An arginine, held by an aspartate from each chain of the starting antibody, stands out among the strands of this binding site. It belongs to the target, the energy transducer TonB from Desulfovibrio sp.

Target sequence: MEAPDTTVGGGGLNDVYMGQVMLAVRPNWSFTSATRLNLVCVVRVKVNLQGEVEKVDVTQSSGNAQYDSSAANAIWRTSRAGAFPPPPSEQYTELDLVFTLNELMGR

Starting antibody Fv: VH: QVQLVQSGAEVKKPGSSVKVSCKASGGTFSKYGISWVRQAPGQGLEWMGGISPKLGLTNYAQKFQGRVTITADESTSTAYMELSSLRSEDTAVYYCARQRRITFYDAMAVWGQGTTVTVSS VL: QSVLTQPPSVSEAPRQRVTISCSGSSSNIGNSDVNWYQQLPGKAPKLLIYYDDKRASGVSDRFSGSKSGTSASLAISGLQSEDEADYYCAALDHSLNAGVFGGGTQLTVL

Co-folded model of the target and the binder:
Amino acid sequence: MEAPDTTVGGGGLNDVYMGQVMLAVRPNWSFTSATRLNLVCVVRVKVNLQGEVEKVDVTQSSGNAQYDSSAANAIWRTSRAGAFPPPPSEQYTELDLVFTLNELMGR
Amino acid sequence: QVQLVQSGAEVKKPGSSVKVSCKASGGTFSKYGISWVRQAPGQGLEWMGGISPKLGLTNYAQKFQGRVTITADESTSTAYMELSSLRSEDTAVYYCARQRRITFYDAMAVWGQGTTVTVSS
Amino acid sequence: QSVLTQPPSVSEAPRQRVTISCSGSSSNIGNSDVNWYQQLPGKAPKLLIYYDDKRASGVSDRFSGSKSGTSASLAISGLQSEDEADYYCAALDHSLNAGVFGGGTQLTVL
Repeated sequence: MEAPDTTVGGGGLNDVYMGQVMLAVRPNWSFTSATRLNLVCVVRVKVNLQGEVEKVDVTQSSGNAQYDSSAANAIWRTSRAGAFPPPPSEQYTELDLVFTLNELMGR
Repeated sequence: QVQLVQSGAEVKKPGSSVKVSCKASGGTFSKYGISWVRQAPGQGLEWMGGISPKLGLTNYAQKFQGRVTITADESTSTAYMELSSLRSEDTAVYYCARQRRITFYDAMAVWGQGTTVTVSS
Repeated sequence: QSVLTQPPSVSEAPRQRVTISCSGSSSNIGNSDVNWYQQLPGKAPKLLIYYDDKRASGVSDRFSGSKSGTSASLAISGLQSEDEADYYCAALDHSLNAGVFGGGTQLTVL
């Protein structure tokens, strides 16, 4: 039996929990830039079964430090607000969140 | 069970290129990153680069930047590594490995059998 | 020179415990997960430990990983002759934006 897909963003969102994570984090994300580049970073999140974020690691940089920080900050803000959805099982305690600028901006 | 099966051994002349394939048997690469790692005779492991096939993102170790190209074909569950401008010091066993996660680098959970590339005149 | 530093060799008697060190920096071990690989003679590497201290599927609980600051350790208890292999630590290096390996440690069980 294959483990569930724990990637959020960038497609492959067939799981209810992963959808809840995206809905919770996105409102806490902000980034202001005139760039025309479609910046993409991947942030690895370790979260306990109570929904408390324990670690945030940018495992794939966009090449733009401010963009990478905006993604990490969105996750921390979501956690501090108590809004990060508790994982349904230990399989969901380590997540990859994909932050794609064009997708987040609605373009 | 997922297995990674690599193309066969190659003997190449300096200045030429080699392209090694890595096919997932009984599975897919679609949600996993793929790393390429080489090992020269009697030497340690050296990470060359990795690809996230679904995200279309690739990163290379600086040593190989400009000479290595890593690609993936999701429809055939096959990854490729091409190394150009070959030198004798490129003689090595080249491994592909499927990572645990979707990023260009992560823990390499499943390894191919290796492909020996010999560069000699 | 390897980005991560490991002793070139270690040896210990059967049934004893050995540790293999891996020293890095804030750009790698200090800020990213450490993974360990076993490579038996003539074989492809095999993942032993991922994310600092988690055992891969099918790996004996005789193997354990730990990390402190910019250094990591692999411990092997109850040494057996089949543990003779080369062992590599690895991590993402954020400055190089690349995976990095240690130079490898040859374990001999005497």

Every structure here is computed, and every effect on binding is estimated from the modelled interface, not measured. Residues are numbered sequentially along each chain, not by an antibody scheme.

## Round 1: light-chain 94

Q: Give a verdict on light-chain histidine 94 to lysine: tighter, looser, or the same predicted binding?

A: Much tighter, by prediction. The histidine hydrogen-bonds to target Asp57, whereas lysine forms a salt bridge. Its dependable positive charge probably suits the acid better, and the substitution is kept.

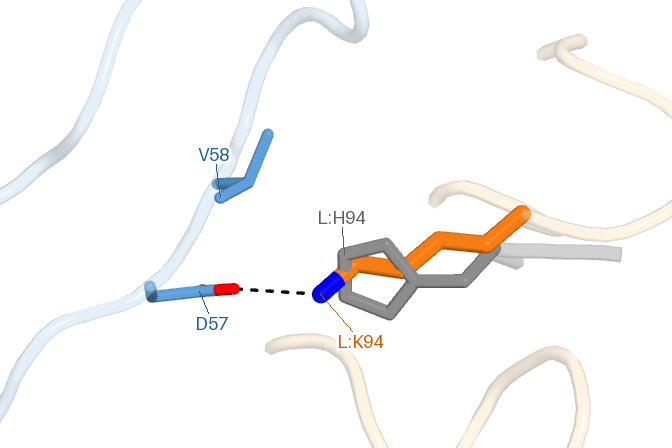
Light-chain histidine 94 to lysine beside target Asp57 and Val58, with the old side chain gray, the new orange and the target blue. The close-ups each come from a single predicted structure, whose polar contacts are dashed; a bond that most other predictions lack is treated as absent in the text.

## Round 2: heavy-chain 31 and 104

Q: If we change heavy-chain lysine 31 to arginine and phenylalanine 104 to tyrosine, do we lose predicted affinity?

A: No, we are predicted to gain it. Heavy-chain Arg31 gives up a salt bridge to target Asp5 but still rests against it, reaches target Glu2 and hydrogen-bonds to the target's Ala3 backbone. Heavy-chain Thr28 also bonds to that glutamate, while the tyrosine meets target Gln60 as phenylalanine does. Both substitutions carry forward and share the credit.

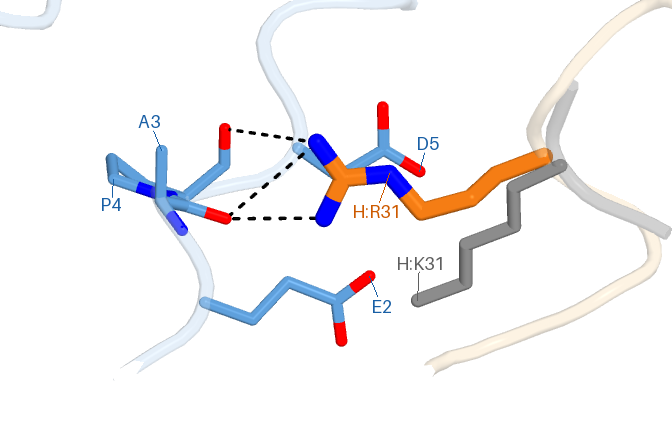
Heavy-chain lysine 31 to arginine, with target Glu2 through Asp5.

## Round 3: heavy-chain 54

Q: Does heavy-chain lysine 54 to leucine hurt or help modelled binding?

A: It hurts badly: the model finds no reliable placement for the antibody. The lysine only grazes target Asp5 and Gly10 through Gly12, so its contacts do not explain the loss. Lysine stays.

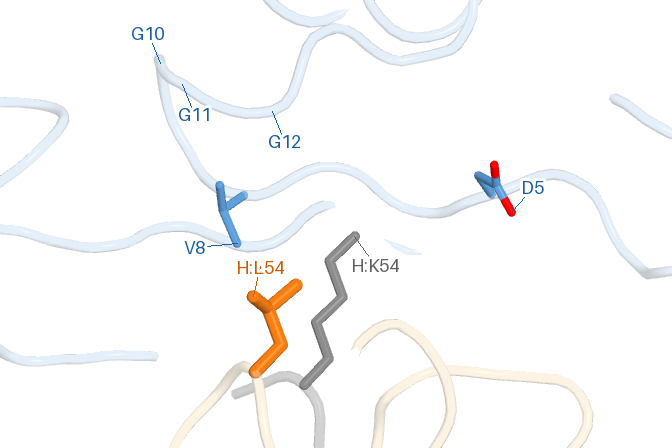
Heavy-chain lysine 54 to leucine, with target Asp5, Val8 and Gly10 through Gly12.

## Round 4: heavy-chain 57 and 101

Q: What happens if we go with heavy-chain leucine 57 to isoleucine and arginine 101 to serine?

A: Predicted binding gets weaker. Isoleucine preserves contact with target Val40. The short, neutral serine loses arginine's salt bridge to target Asp96 and its hydrogen bonds to target Thr6 and the Glu94 backbone, the likelier cost. Neither is kept.

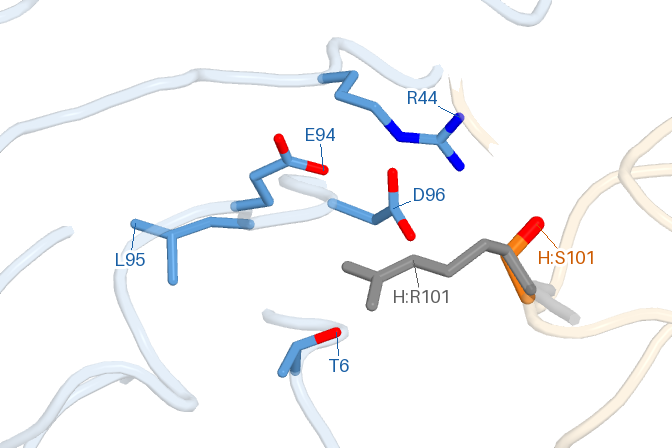
Heavy-chain arginine 101 to serine, with target Thr6, Glu94 and Asp96.

## Round 5: light-chain 54

Q: Is the light-chain lysine 54 to arginine variant a stronger predicted binder than the best design so far?

A: No, it is predicted to be weaker, and is dropped. Arginine adds a salt bridge to target Glu94 while remaining near the like-charged target Lys46. These contacts leave the decline unexplained.

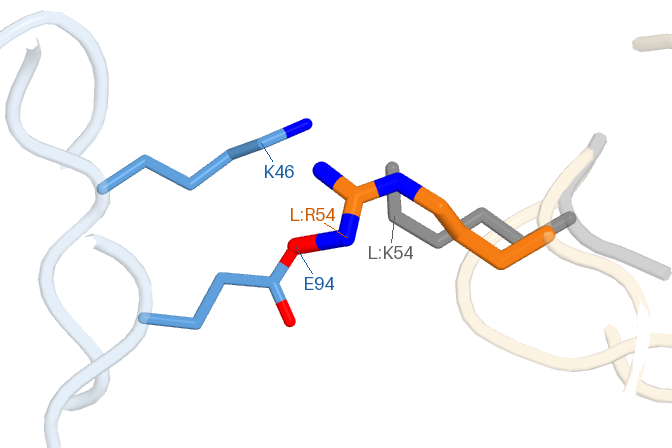
Light-chain lysine 54 to arginine, with target Lys46 and Glu94.

## Round 6: heavy-chain 28 and 31

Q: Do heavy-chain threonine 28 to proline and arginine 31 to lysine raise binding?

A: They don't; they lower predicted binding. Proline, with neither a hydroxyl nor a backbone NH, loses both hydrogen bonds to target Glu2. Lysine keeps contact with target Asp5 but not Glu2 or Ala3. A looser hold on this segment may be responsible, and both are discarded.

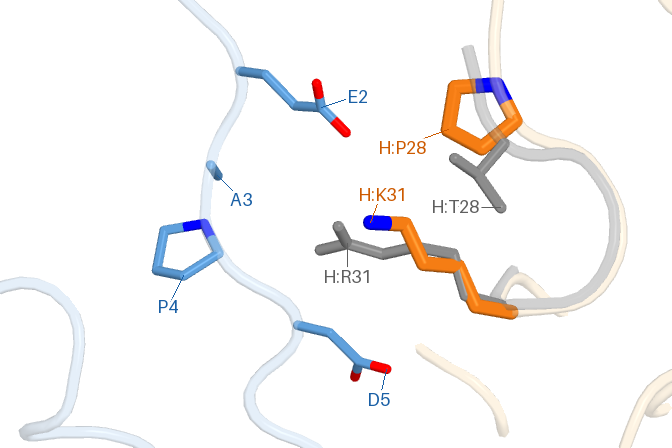
Heavy-chain threonine 28 to proline and arginine 31 to lysine, with target Glu2 through Asp5.

## Round 7: heavy-chain 32, 54 and 104

Q: What is your verdict on heavy-chain tyrosine 32 to serine, lysine 54 to leucine and tyrosine 104 to threonine: tighter, looser, or the same?

A: Tighter in the model, and all three are kept. Serine lies against target Pro4, replacing tyrosine's bond to target Glu2. Threonine adds a hydrogen bond to target Gln60, and leucine merely brushes target Val8.

The antibody shifts, giving up further bonds to target Glu2 and Ala3 while heavy-chain Leu55 and Ile102 settle against target Val42. That hydrophobic packing may outweigh the losses. The leucine that fares badly alone in round 3 is tolerated here, so context matters.

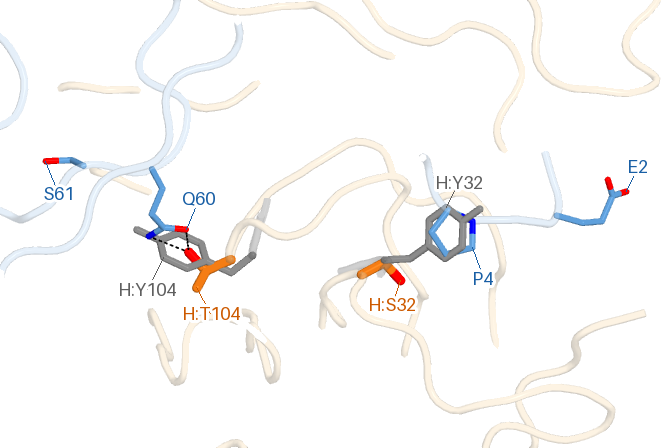
Heavy-chain tyrosine 104 to threonine and tyrosine 32 to serine, with target Glu2, Pro4 and Gln60.

## Round 8: heavy-chain 101 and light-chain 54

Q: If we change heavy-chain arginine 101 to tyrosine and light-chain lysine 54 to tyrosine, do we lose affinity?

A: Yes, predicted affinity falls sharply. In the best design so far, this arginine bridges target Asp5 and Asp96, which neutral tyrosine cannot do. The antibody moves and loses packing against target Val42 and Val98. The light-chain tyrosine's new contacts with target Met1 through Ala3 and Glu94 apparently cannot compensate, so neither stays.

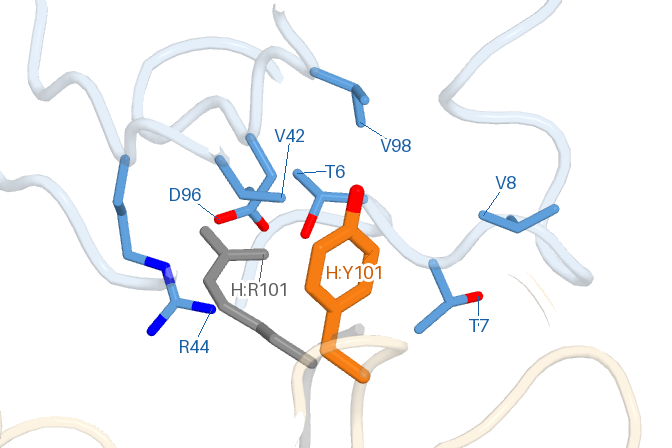
Heavy-chain arginine 101 to tyrosine, with target Thr7, Val8 and Asp96.

## Round 9: heavy-chain 103 and 110

Q: Do heavy-chain threonine 103 to arginine and valine 110 to alanine hurt or help?

A: They greatly hurt predicted binding, leaving no trustworthy complex, and are dropped. The threonine nestles among target Val42, Thr59 and Gln60, where arginine may be too bulky. The valine only skims target Met1 and Glu2, though its role is not isolated.

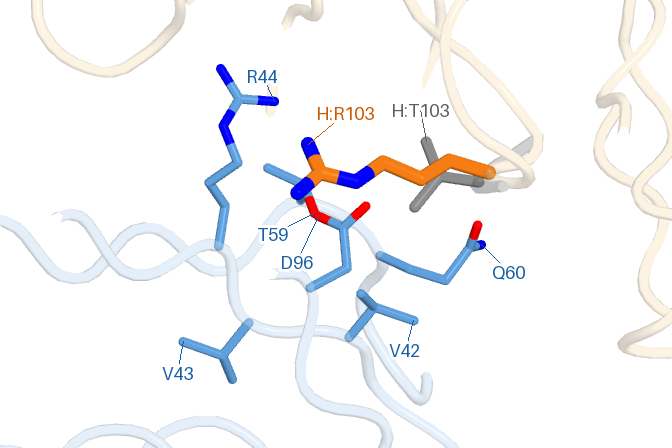
Heavy-chain threonine 103 to arginine, overlaid on the earlier pose, with target Val42, Thr59 and Gln60.

## Round 10: heavy-chain 31 and 100, light-chain 97

Q: What happens with heavy-chain arginine 31 to threonine and arginine 100 to lysine, plus light-chain asparagine 97 to serine?

A: Modelled binding gets weaker, despite new salt bridges to target Glu94. Heavy-chain position 100 loses its backbone hydrogen bond with target Asp5, while the other two positions have only faint contacts to lose. The cause is not isolated, and none is kept.

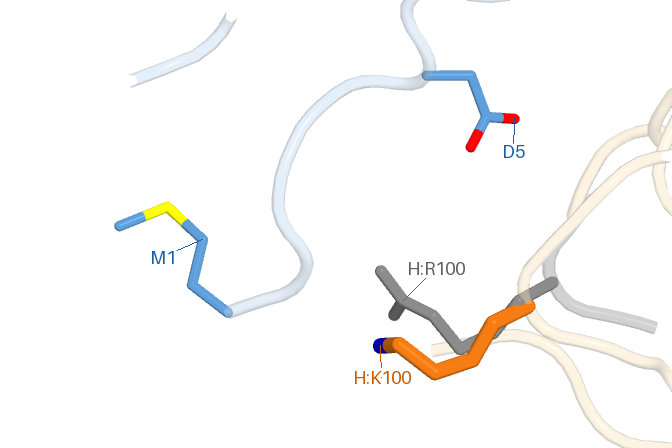
Heavy-chain arginine 100 to lysine, with target Met1 and Asp5.

## Round 11: heavy-chain 99

Q: Does heavy-chain glutamine 99 to glycine make a stronger binder than the best design so far?

A: No, the two are predicted to be about equivalent. Glutamine scarcely reaches target Pro4 and glycine makes no lasting contact, so little seems at stake. Glutamine stays.

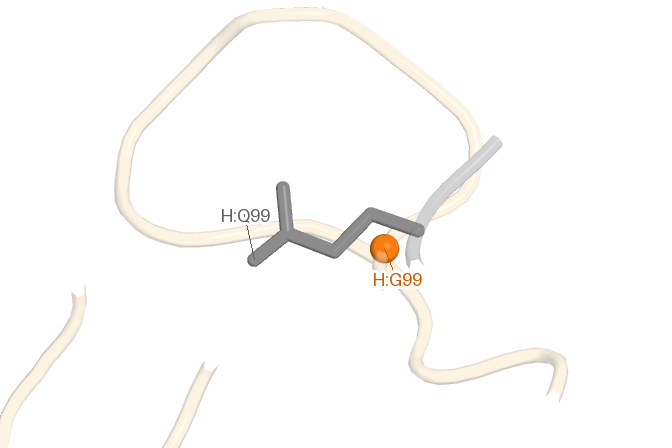
Heavy-chain glutamine 99 to glycine, with no target residue near enough to draw.

## Round 12: heavy-chain 31 and 101

Q: Do heavy-chain arginine 31 to glutamine and arginine 101 to methionine raise binding?

A: They don't; computed binding drops steeply. Glutamine loses only marginal contacts. Methionine still touches target Asp96, but both salt bridges vanish and the antibody shifts, suggesting that length cannot replace charge. Both are set aside.

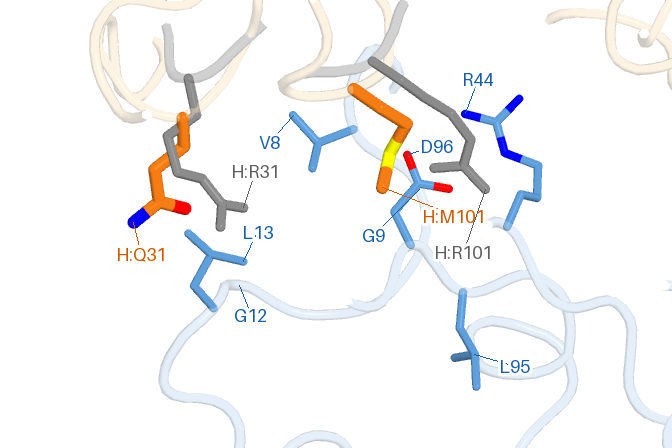
Heavy-chain arginine 101 to methionine and arginine 31 to glutamine, with target Val8, Gly9 and Asp96.

## Round 13: heavy-chain 30, 100 and 101

Q: Judge heavy-chain serine 30 to isoleucine, arginine 100 to tryptophan and arginine 101 to methionine: tighter, looser, or the same?

A: Far looser, by prediction. Isoleucine finds no stable partner, and tryptophan trades the backbone bond with target Asp5 for packing against target Ala3 and Pro4. Methionine again forfeits the salt bridges, a plausible cause, and the antibody moves. None carries forward.

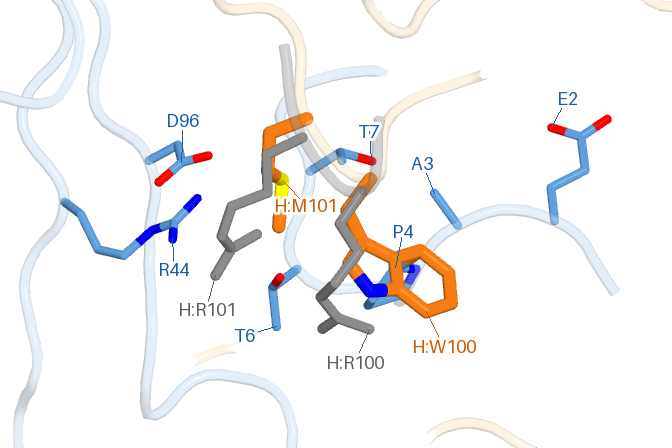
Heavy-chain arginine 101 to methionine and arginine 100 to tryptophan, with target Ala3, Pro4 and Asp96.

## Round 14: heavy-chain 31 and 32, light-chain 97

Q: If we change heavy-chain arginine 31 to proline and serine 32 to threonine, plus light-chain asparagine 97 to leucine, do we lose affinity?

A: Yes, expected affinity plunges, and no convincing complex emerges. Of the original residues, only the serine makes firm contact, with target Pro4. Proline may distort the binder's loop, or threonine may crowd that contact. All three are dropped.

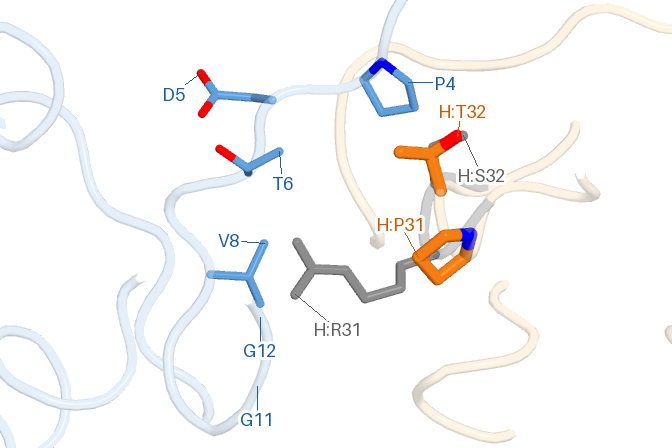
Heavy-chain arginine 31 to proline and serine 32 to threonine, overlaid on the earlier pose, with target Pro4 and Asp5.

## Round 15: heavy-chain 102

Q: Does heavy-chain isoleucine 102 to proline hurt or help?

A: It hurts predicted binding severely, leaving the docking uncertain. Isoleucine fits against target Val8 and Val42, and proline probably sacrifices that greasy contact while constraining the backbone. Isoleucine stays.

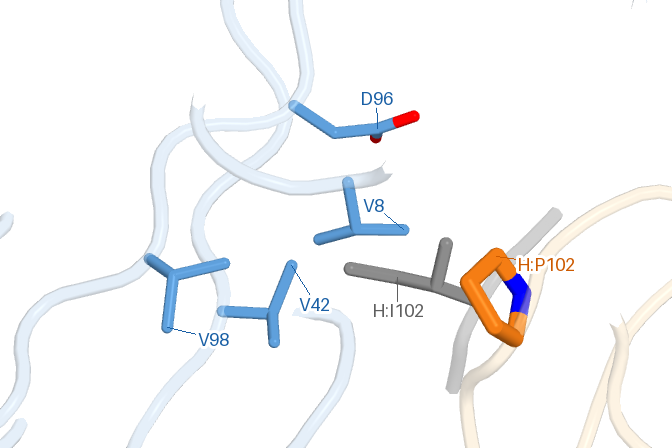
Heavy-chain isoleucine 102 to proline, with target Val8, Val42 and Val98.

## Round 16: heavy-chain 102 and 109

Q: What happens if we choose heavy-chain isoleucine 102 to asparagine and alanine 109 to serine?

A: Predicted binding gets much weaker, with no dependable arrangement. The alanine has no regular target contact, so suspicion falls on putting polar asparagine against target Val8 and Val42. Neither is kept.

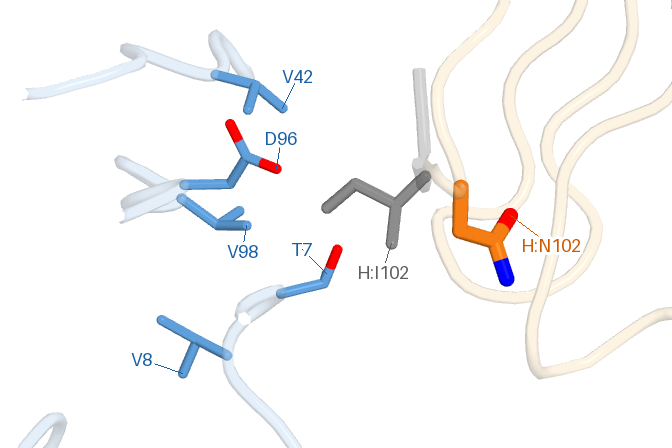
Heavy-chain isoleucine 102 to asparagine, with target Val8, Val42 and Val98.

## Round 17: heavy-chain 57 and 102

Q: With heavy-chain leucine 57 to glutamine and isoleucine 102 to glycine, is the binder stronger than the best design so far?

A: No, it is far weaker in the model, which cannot place it reliably. The leucine lies against target Gln60, and glycine removes the side chain covering target Val8 and Val42. Either change could contribute, and both are discarded.

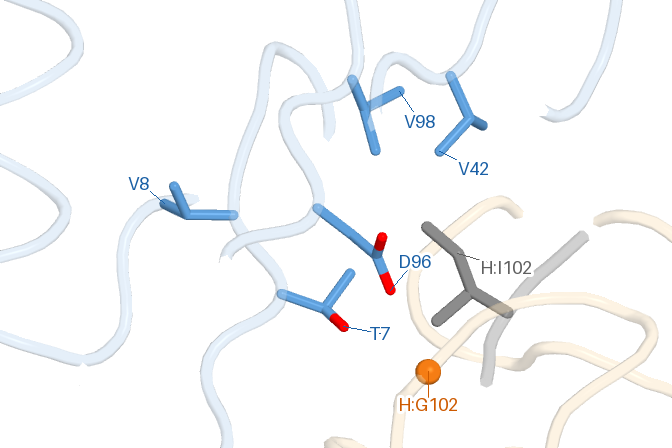
Heavy-chain isoleucine 102 to glycine, with target Val8, Val42 and Val98.

## Round 18: light-chain 92

Q: Does light-chain leucine 92 to tyrosine raise binding?

A: It doesn't; it lowers predicted binding. Leucine hardly reaches target Thr59, whereas tyrosine presses against it and bonds to the target's Ser61 backbone. However, light-chain Lys94 loses its salt bridge and heavy-chain Ile102 leaves target Val42. The larger ring seems to cost more than it adds, so leucine stays.

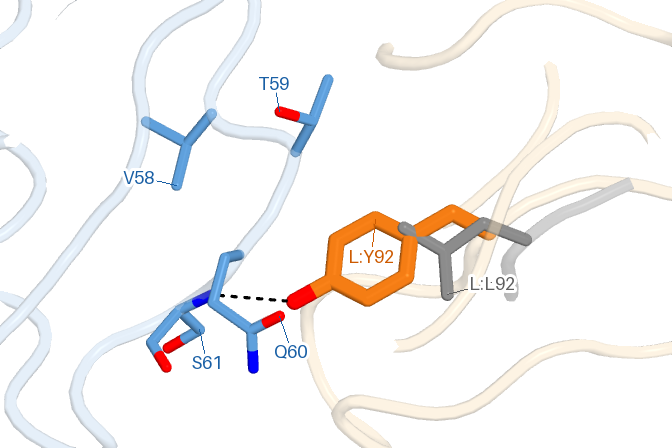
Light-chain leucine 92 to tyrosine, with target Val58 through Ser61.

## What the predictions favor

The best design comes from round 7 and is predicted to bind far better than the start. It carries light-chain Lys94 and heavy-chain Arg31, Ser32, Leu54 and Thr104.

Final sequence: VH: QVQLVQSGAEVKKPGSSVKVSCKASGGTFSRSGISWVRQAPGQGLEWMGGISPLLGLTNYAQKFQGRVTITADESTSTAYMELSSLRSEDTAVYYCARQRRITTYDAMAVWGQGTTVTVSS VL: QSVLTQPPSVSEAPRQRVTISCSGSSSNIGNSDVNWYQQLPGKAPKLLIYYDDKRASGVSDRFSGSKSGTSASLAISGLQSEDEADYYCAALDKSLNAGVFGGGTQLTVL

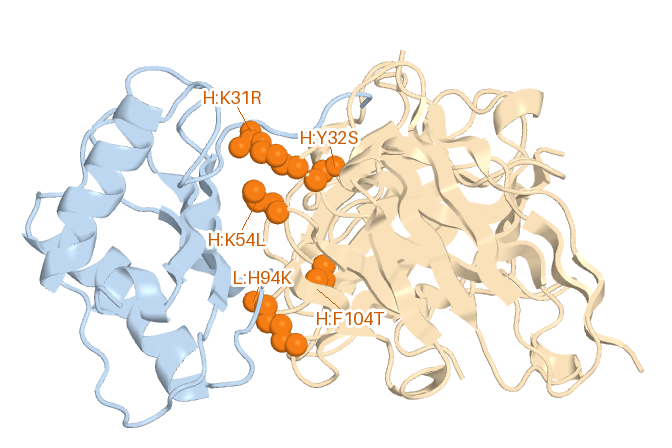
The final complex, with the target pale blue, the binder pale orange and side chains that differ from the start as orange spheres.

The predictions favor matched charges: arginine at heavy-chain 101 for target Asp5 and Asp96, and lysine at light-chain 94 for target Asp57. Light-chain Asp33, never varied, pairs with target Arg44 and Lys55.

They also favor hydrophobic cover for target Val8, Val42 and Val98, supplied by heavy-chain Ile102 and Leu55. Compact threonines at heavy-chain 103 and 104 fit around target Gln60, and a small serine at heavy-chain 32 meets target Pro4, though these three positions are only varied in combinations.

The models argue against neutral residues at heavy-chain 101, against proline, asparagine or glycine at heavy-chain 102, and probably against bulk at heavy-chain 103. They also discourage adding contacts at the edge of the site when the central salt bridges or valine packing suffer for it.